The starting design was an antibody Fv that sat across a bacterial MobA-like NTP transferase domain-containing protein, with both chains gathered around one target loop and its adjoining strand. Every structure described here, like every gain, loss or tie, was estimated by computation rather than measured.

Target sequence: MTNIPHVLLAAGNSTRMGQPKQLLRWSNKSLIQFQVETILPTTEKLYVILGAYAELIQPLLKNYEVELIQFDEWEKGMGNSLAYGIQQILYSNPTIEGILISLIDQPLVATSHYLNMRATFKKGNNQIIASESGFGWSGVPALFDSYYFDELQKLSGEGGAKLILKKNEADSILINAGNTLIDMDTPEVYRKLLKKFSPQS

Starting design: VH: QLQLQESGPGLVKPSETLTLTCTVSGGSDDDDEYFDVWIRQPPGKGLEWIGHIYLEDKKYYNPSLKSRVTVSVDTSKNQFSLKLNSVAATDTALYYCARLISNENNQQTTIWGQGTLVTVSS VL: QSALTQPASVSGSPGQSITISCTGTSSNIGSGNSVSWYQQHPGKAPELMIYKVSKRPSGVSDRFSGSKSGNTASLTISGLQAEDEADYYCSSISSDIILVFGGGTKLTVL

Numbering is sequential along each chain. Antibody residues are marked heavy or light, and unmarked residues belong to the target. Phe135 and Trp137 lay at the center, among heavy Phe35, Tyr54 and Leu100 and light Ile93 and Ile97. Salt bridges surrounded them, including heavy Lys58 to Asp183 and Asp185, light Lys52 to Glu132, and light Asp96 to Lys162 and Lys166. Each design was made from, and compared with, the best so far, called the incumbent.

Design 1 combined heavy p.Glu33Asp and p.Gln107Lys and ranked worse. In CDR-H1, the shorter acid kept its hydrogen bond to the Gly134 backbone and its contacts with Phe135 and Asn179, and also reached Gly178. Heavy position 107 had no stable contact before or after. These contacts did not explain the loss.

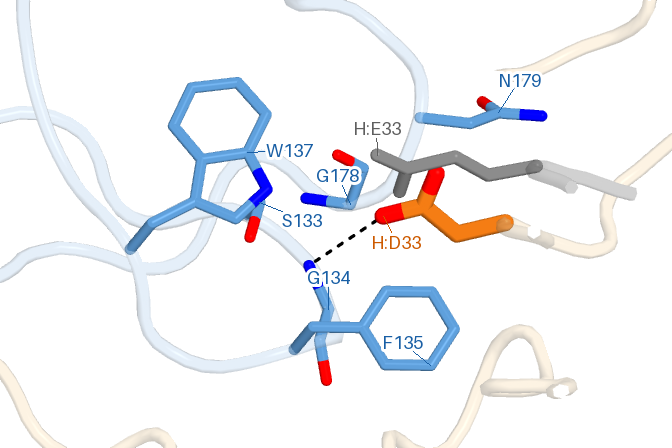
Heavy p.Glu33Asp near Gly134, Phe135 and Asn179, with the old side chain gray, the new one orange and target residues blue. Dashes in these pictures mark polar contacts in a single prediction; only those that persist from model to model count as bonds in the text.

Design 2, heavy p.Asp30Ser with p.Asp57Gly, was predicted to be harmless but no improvement. Heavy Ser30 let go of Lys196, while heavy Gly57 in CDR-H2 only grazed Val189 and no longer put a negative charge beside Asp185. Relieved repulsion may have offset the lost contacts.

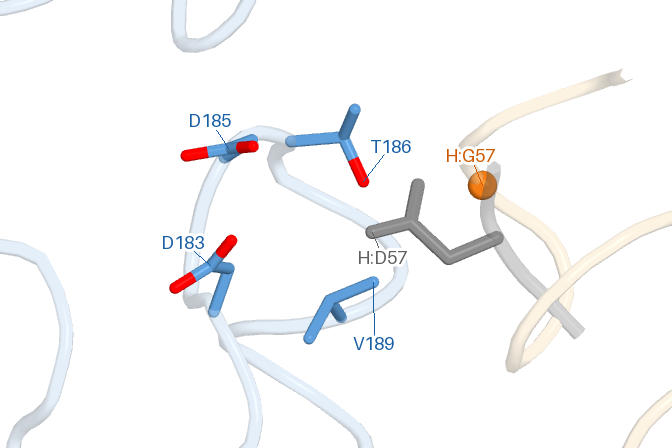
Heavy p.Asp57Gly beside Asp185, Thr186 and Val189.

Design 3 carried heavy p.Leu100Tyr and light p.Ile97Tyr and came out level in the prediction, leaving the start as incumbent. The two CDR3 tyrosines rested against Phe135 and Trp137 respectively, as their predecessors had, while light Ile93 lost Phe135. Larger rings apparently added little here.

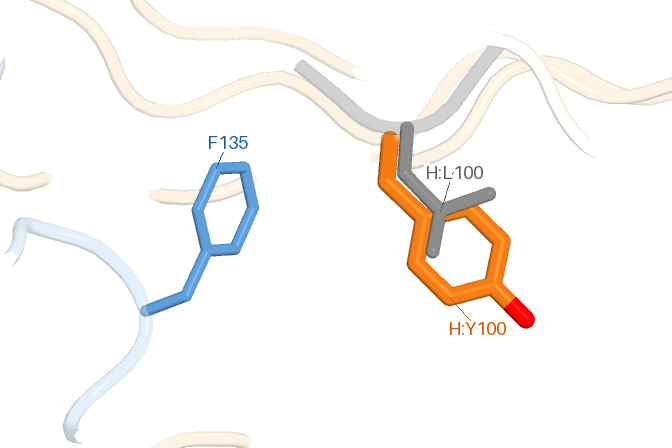
Heavy p.Leu100Tyr next to Phe135.

Design 4 brought together heavy p.Asp31Asn, p.Glu33Asp and p.Tyr54Gln, ranked better and became the incumbent. Heavy Asn31 kept the backbone hydrogen bond to Asn179. Heavy Asp33 gave up its bond to Gly134 and reached Ile182, heavy Gln54 left Trp137, and heavy Ser102 switched its hydrogen bond from Gly134 to Asn179. This comparison alone could not divide the credit.

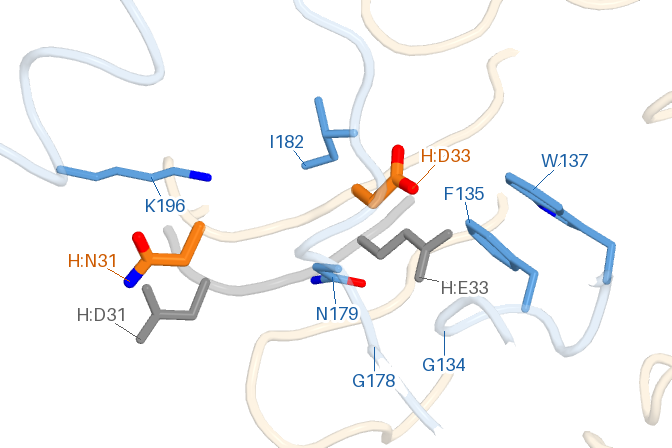
Heavy p.Glu33Asp and p.Asp31Asn among Phe135, Asn179, Ile182 and Lys196.

Design 5, heavy p.Asp33Lys, was predicted to diminish binding sharply. The aspartate had fitted against Phe135, Asn179 and Ile182, whereas the lysine variant could not be placed reliably. A long, positive side chain may suit that spot poorly, but there were no trustworthy contacts to show why.

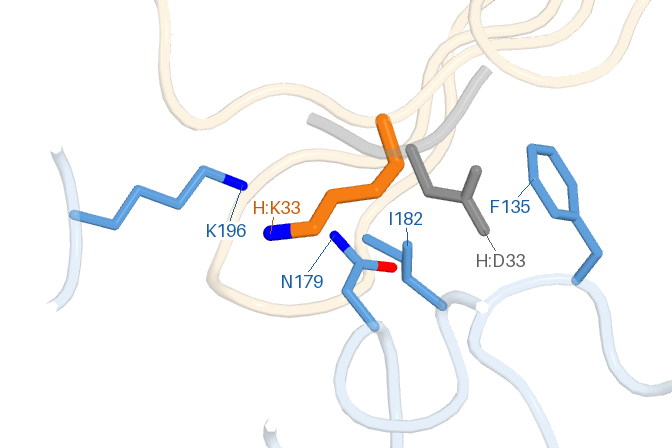
Heavy p.Asp33Lys laid onto the earlier design's pose, near Phe135, Asn179 and Ile182.

With heavy p.Phe35Leu alone, design 6 came out ahead in the prediction and took over as incumbent. The CDR-H1 phenylalanine had touched Phe135, while leucine reached both Phe135 and Trp137. Heavy Gln54 also settled against Trp137, heavy Asp30 paired with Lys195, and the heavy Asp32 backbone bonded to Lys192. A smaller, branched hydrophobe probably let the target's two rings seat more closely.

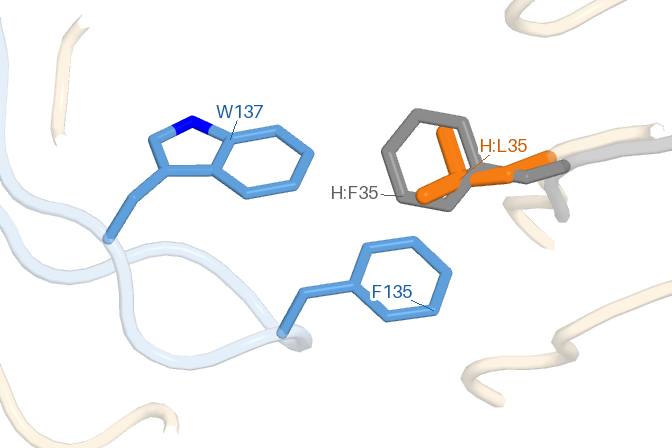
Heavy p.Phe35Leu with Phe135 and Trp137.

Design 7, heavy p.Asp57Glu, ranked far worse. In the incumbent, the aspartate formed a salt bridge with Arg16 and touched Thr186. Glutamate lay against Lys192 instead, and heavy Leu35 and Gln54 both lost Trp137. Since glycine had been tolerated in an earlier pairing, the extra length seemed a likelier cause than the missing salt bridge alone.

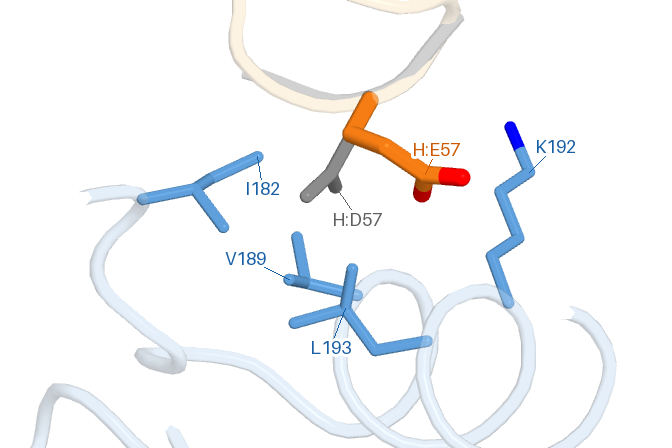
Heavy p.Asp57Glu near Val189 and Lys192, with the old binder laid onto the new pose.

Design 8, with heavy p.Asp33Gln and p.Leu55Gln plus light p.Ile97Lys, was expected to be a weaker binder. Heavy Gln33 traded Phe135 and Ile182 for Asn179, heavy Gln55 kept Ile182 but lost Lys192, and light Lys97 still lay against Trp137. Poorer hydrophobic packing was a plausible cause, though no single replacement could be blamed.

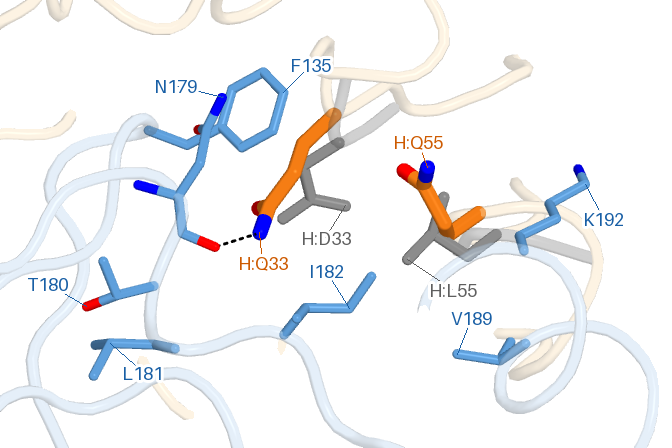
Heavy p.Asp33Gln and p.Leu55Gln around Phe135, Asn179, Ile182 and Lys192.

Light p.Ser26Asp and p.Asp96Pro put design 9 far behind in the prediction. Light position 26 lost only glancing contacts with Glu169 and Ala170, but the CDR-L3 proline removed the salt bridge to Lys166, and the antibody shifted on the target. Both the lost charge and proline's restricted backbone may have contributed, although the two replacements were not separated.

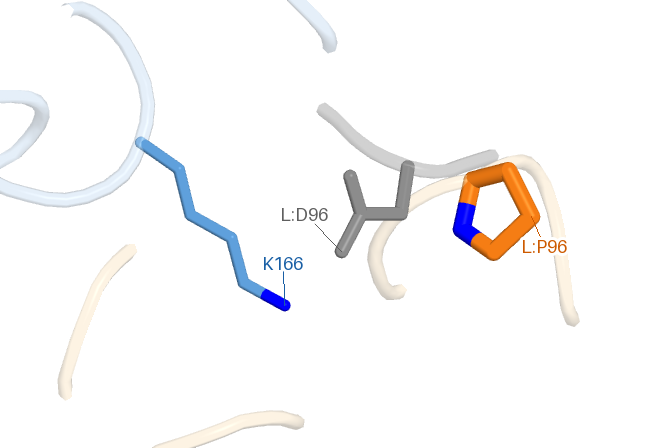
Light p.Asp96Pro beside Lys166.

Design 10 combined heavy p.Asp33Ser and p.Leu55Tyr with light p.Ser26Pro and ranked much worse. Heavy Ser33 touched Asn179 in place of Phe135 and Ile182, heavy Tyr55 added Leu193 to the leucine's contacts, and light Pro26 made no lasting contact. Extra reach along the helix seemingly could not make up for the other changes.

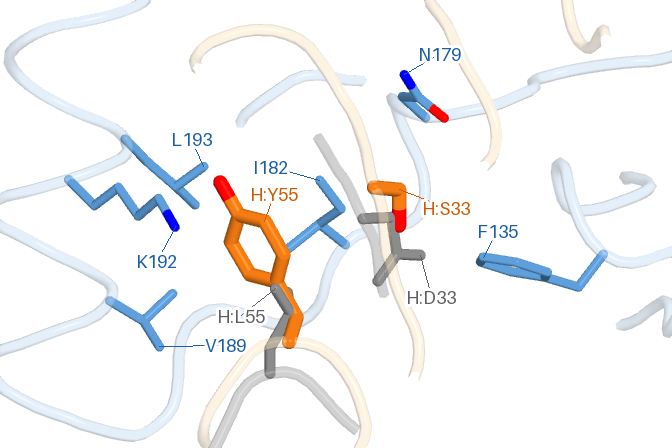
Heavy p.Leu55Tyr and p.Asp33Ser with Phe135, Asn179, Ile182, Lys192 and Leu193.

Design 11 was the single reversion heavy p.Asp33Glu, which was predicted to be harmful. Glutamate kept Phe135 but exchanged Ile182 for Asn179, and heavy Leu35 and Gln54 came away from Trp137. With charge unchanged, this suggested that the shorter acid fitted better in this background, despite its showing in design 1.

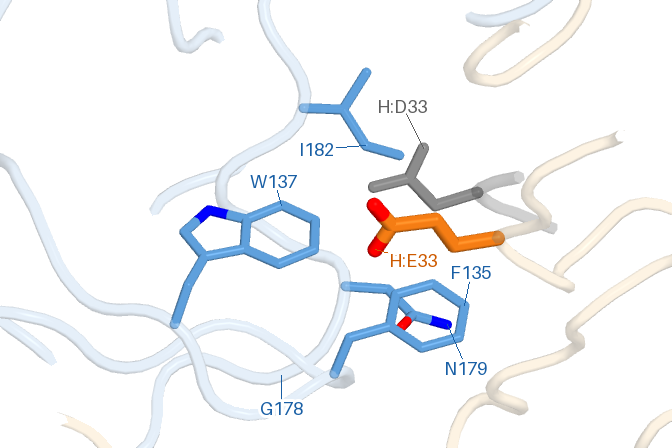
Heavy p.Asp33Glu near Phe135, Trp137, Asn179 and Ile182.

Design 12 paired heavy p.Asp33Glu with p.Gln108Arg and came out behind in the prediction. In CDR-H3, arginine stayed against Phe135 but lost the glutamine's hydrogen bond to the Gly134 backbone. Heavy Glu33 retained Ile182 this time, so that contact alone did not guarantee a good result. The arginine's own effect remained unclear.

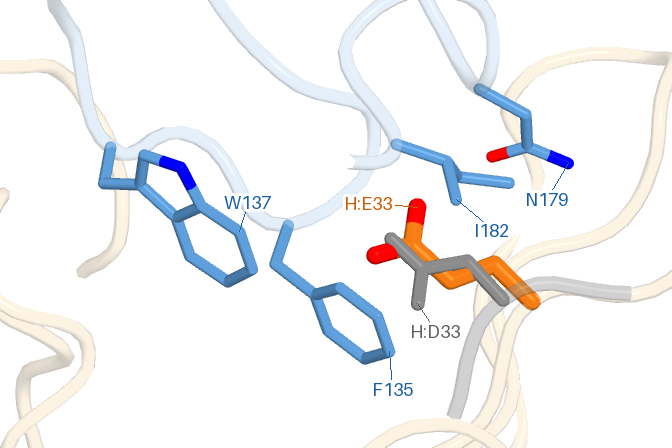
Heavy p.Asp33Glu amid Phe135, Trp137, Asn179 and Ile182.

Design 13, light p.Ser94Asp with p.Ser95Phe, was predicted to boost binding and became the incumbent. Light position 94 only brushed Trp137 in either form. Light Ser95 had hydrogen-bonded to Glu169, whereas phenylalanine spread across Ser138 and the helical residues Lys162, Leu165, Lys166 and Glu169. Leucine and the carbon stems of charged side chains can make a good bed for a ring, so this was the likelier source of the gain, though it was not tested alone.

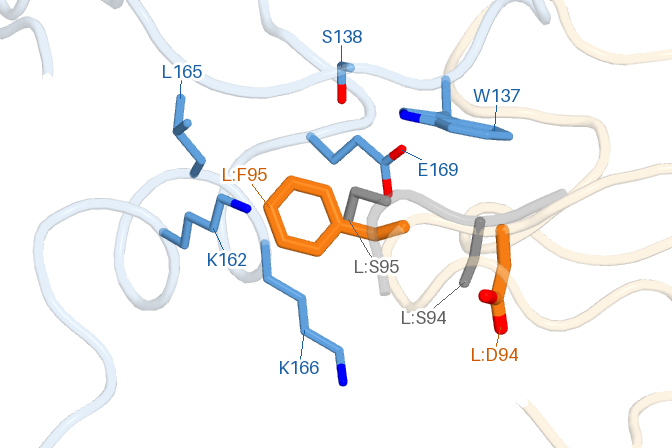
Light p.Ser95Phe and p.Ser94Asp with Trp137, Ser138, Lys162, Leu165, Lys166 and Glu169.

Design 14 reversed a CDR-L2 charge with light p.Lys52Glu and ranked worse. Lysine had formed a salt bridge with Glu132, hydrogen-bonded to Asn176 and leaned on Phe135 and Gly136. Glutamate only skimmed the area, probably in part because Glu132 would repel another acid.

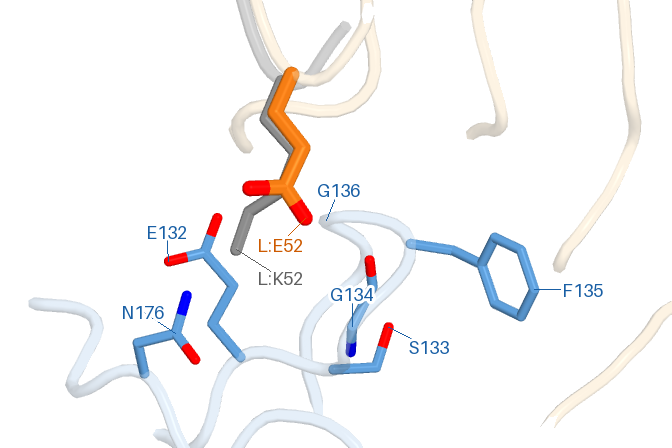
Light p.Lys52Glu near Glu132, Phe135, Gly136 and Asn176.

Heavy p.Leu35Tyr and p.Leu100Asn, in design 15, were predicted to diminish binding. Heavy Tyr35 kept Phe135 but lost Trp137, while heavy position 100 stayed at the fringe of Phe135. The tyrosine's contacts echoed the original phenylalanine's, consistent with a ring being too bulky there, although the asparagine may also have mattered.

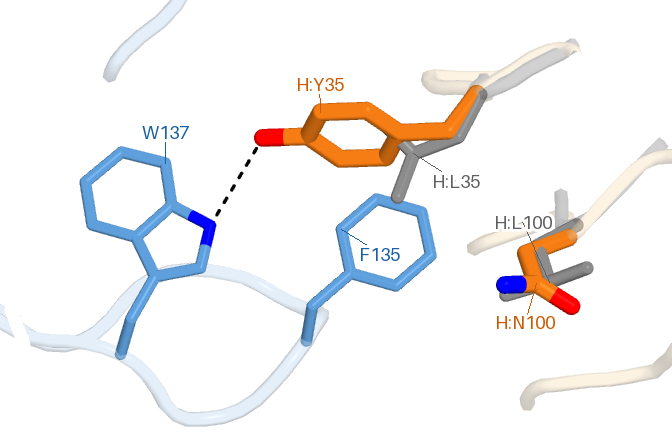
Heavy p.Leu35Tyr and p.Leu100Asn beside Phe135 and Trp137.

Design 16 restored a starting residue through heavy p.Gln54Tyr and was expected to be a weaker binder. Both side chains touched Trp137, but with tyrosine, heavy Asn31 lost Lys196, heavy Asp33 lost Ile182 and heavy Asp57 lost Arg16. The larger ring may have displaced neighboring residues, at a cost that new CDR-H1 hydrogen bonds did not repay.

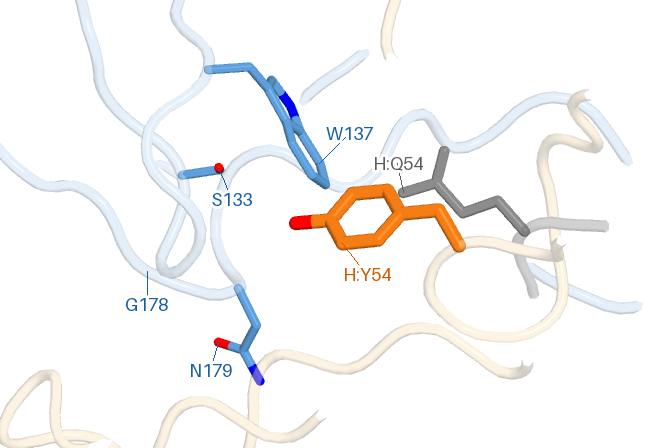
Heavy p.Gln54Tyr with Ser133, Trp137, Gly178 and Asn179.

Design 13 was therefore the best overall, ranking far better than the start with a confidently predicted interface. It carried heavy p.Asp31Asn, p.Glu33Asp, p.Phe35Leu and p.Tyr54Gln, plus light p.Ser94Asp and p.Ser95Phe.

Final design: VH: QLQLQESGPGLVKPSETLTLTCTVSGGSDDNDDYLDVWIRQPPGKGLEWIGHIQLEDKKYYNPSLKSRVTVSVDTSKNQFSLKLNSVAATDTALYYCARLISNENNQQTTIWGQGTLVTVSS VL: QSALTQPASVSGSPGQSITISCTGTSSNIGSGNSVSWYQQHPGKAPELMIYKVSKRPSGVSDRFSGSKSGNTASLTISGLQAEDEADYYCSSIDFDIILVFGGGTKLTVL

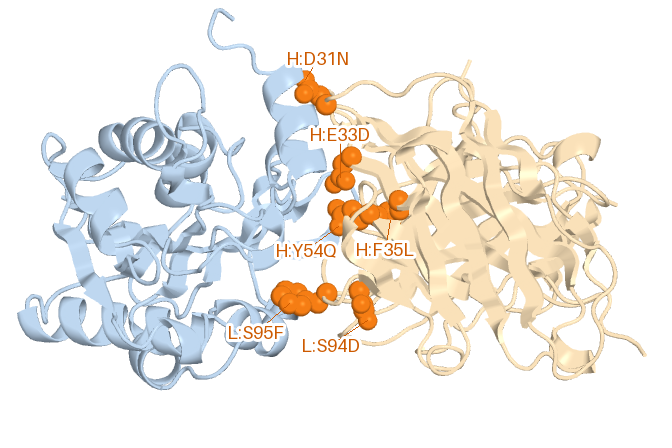
The whole final complex, with the target pale blue, the binder pale orange and side chains that differ from the start as orange spheres.

The predictions favored modest side chains around Phe135 and Trp137: a short acid at heavy 33, leucine at heavy 35, and glutamine over tyrosine at heavy 54, each supported by a single replacement. Added aromatic bulk appeared best placed at light 95, against the helix around Leu165. At the rim, they favored complementary charges, with light Lys52 facing Glu132 and, less certainly, light Asp96 facing Lys166. Heavy Lys58 also bridged to Asp183 and Asp185 but was never varied. The changes to avoid were lysine at heavy 33, a longer acid at heavy 33 or 57, an acid at light 52, and probably a ring at heavy 35 or proline at light 96.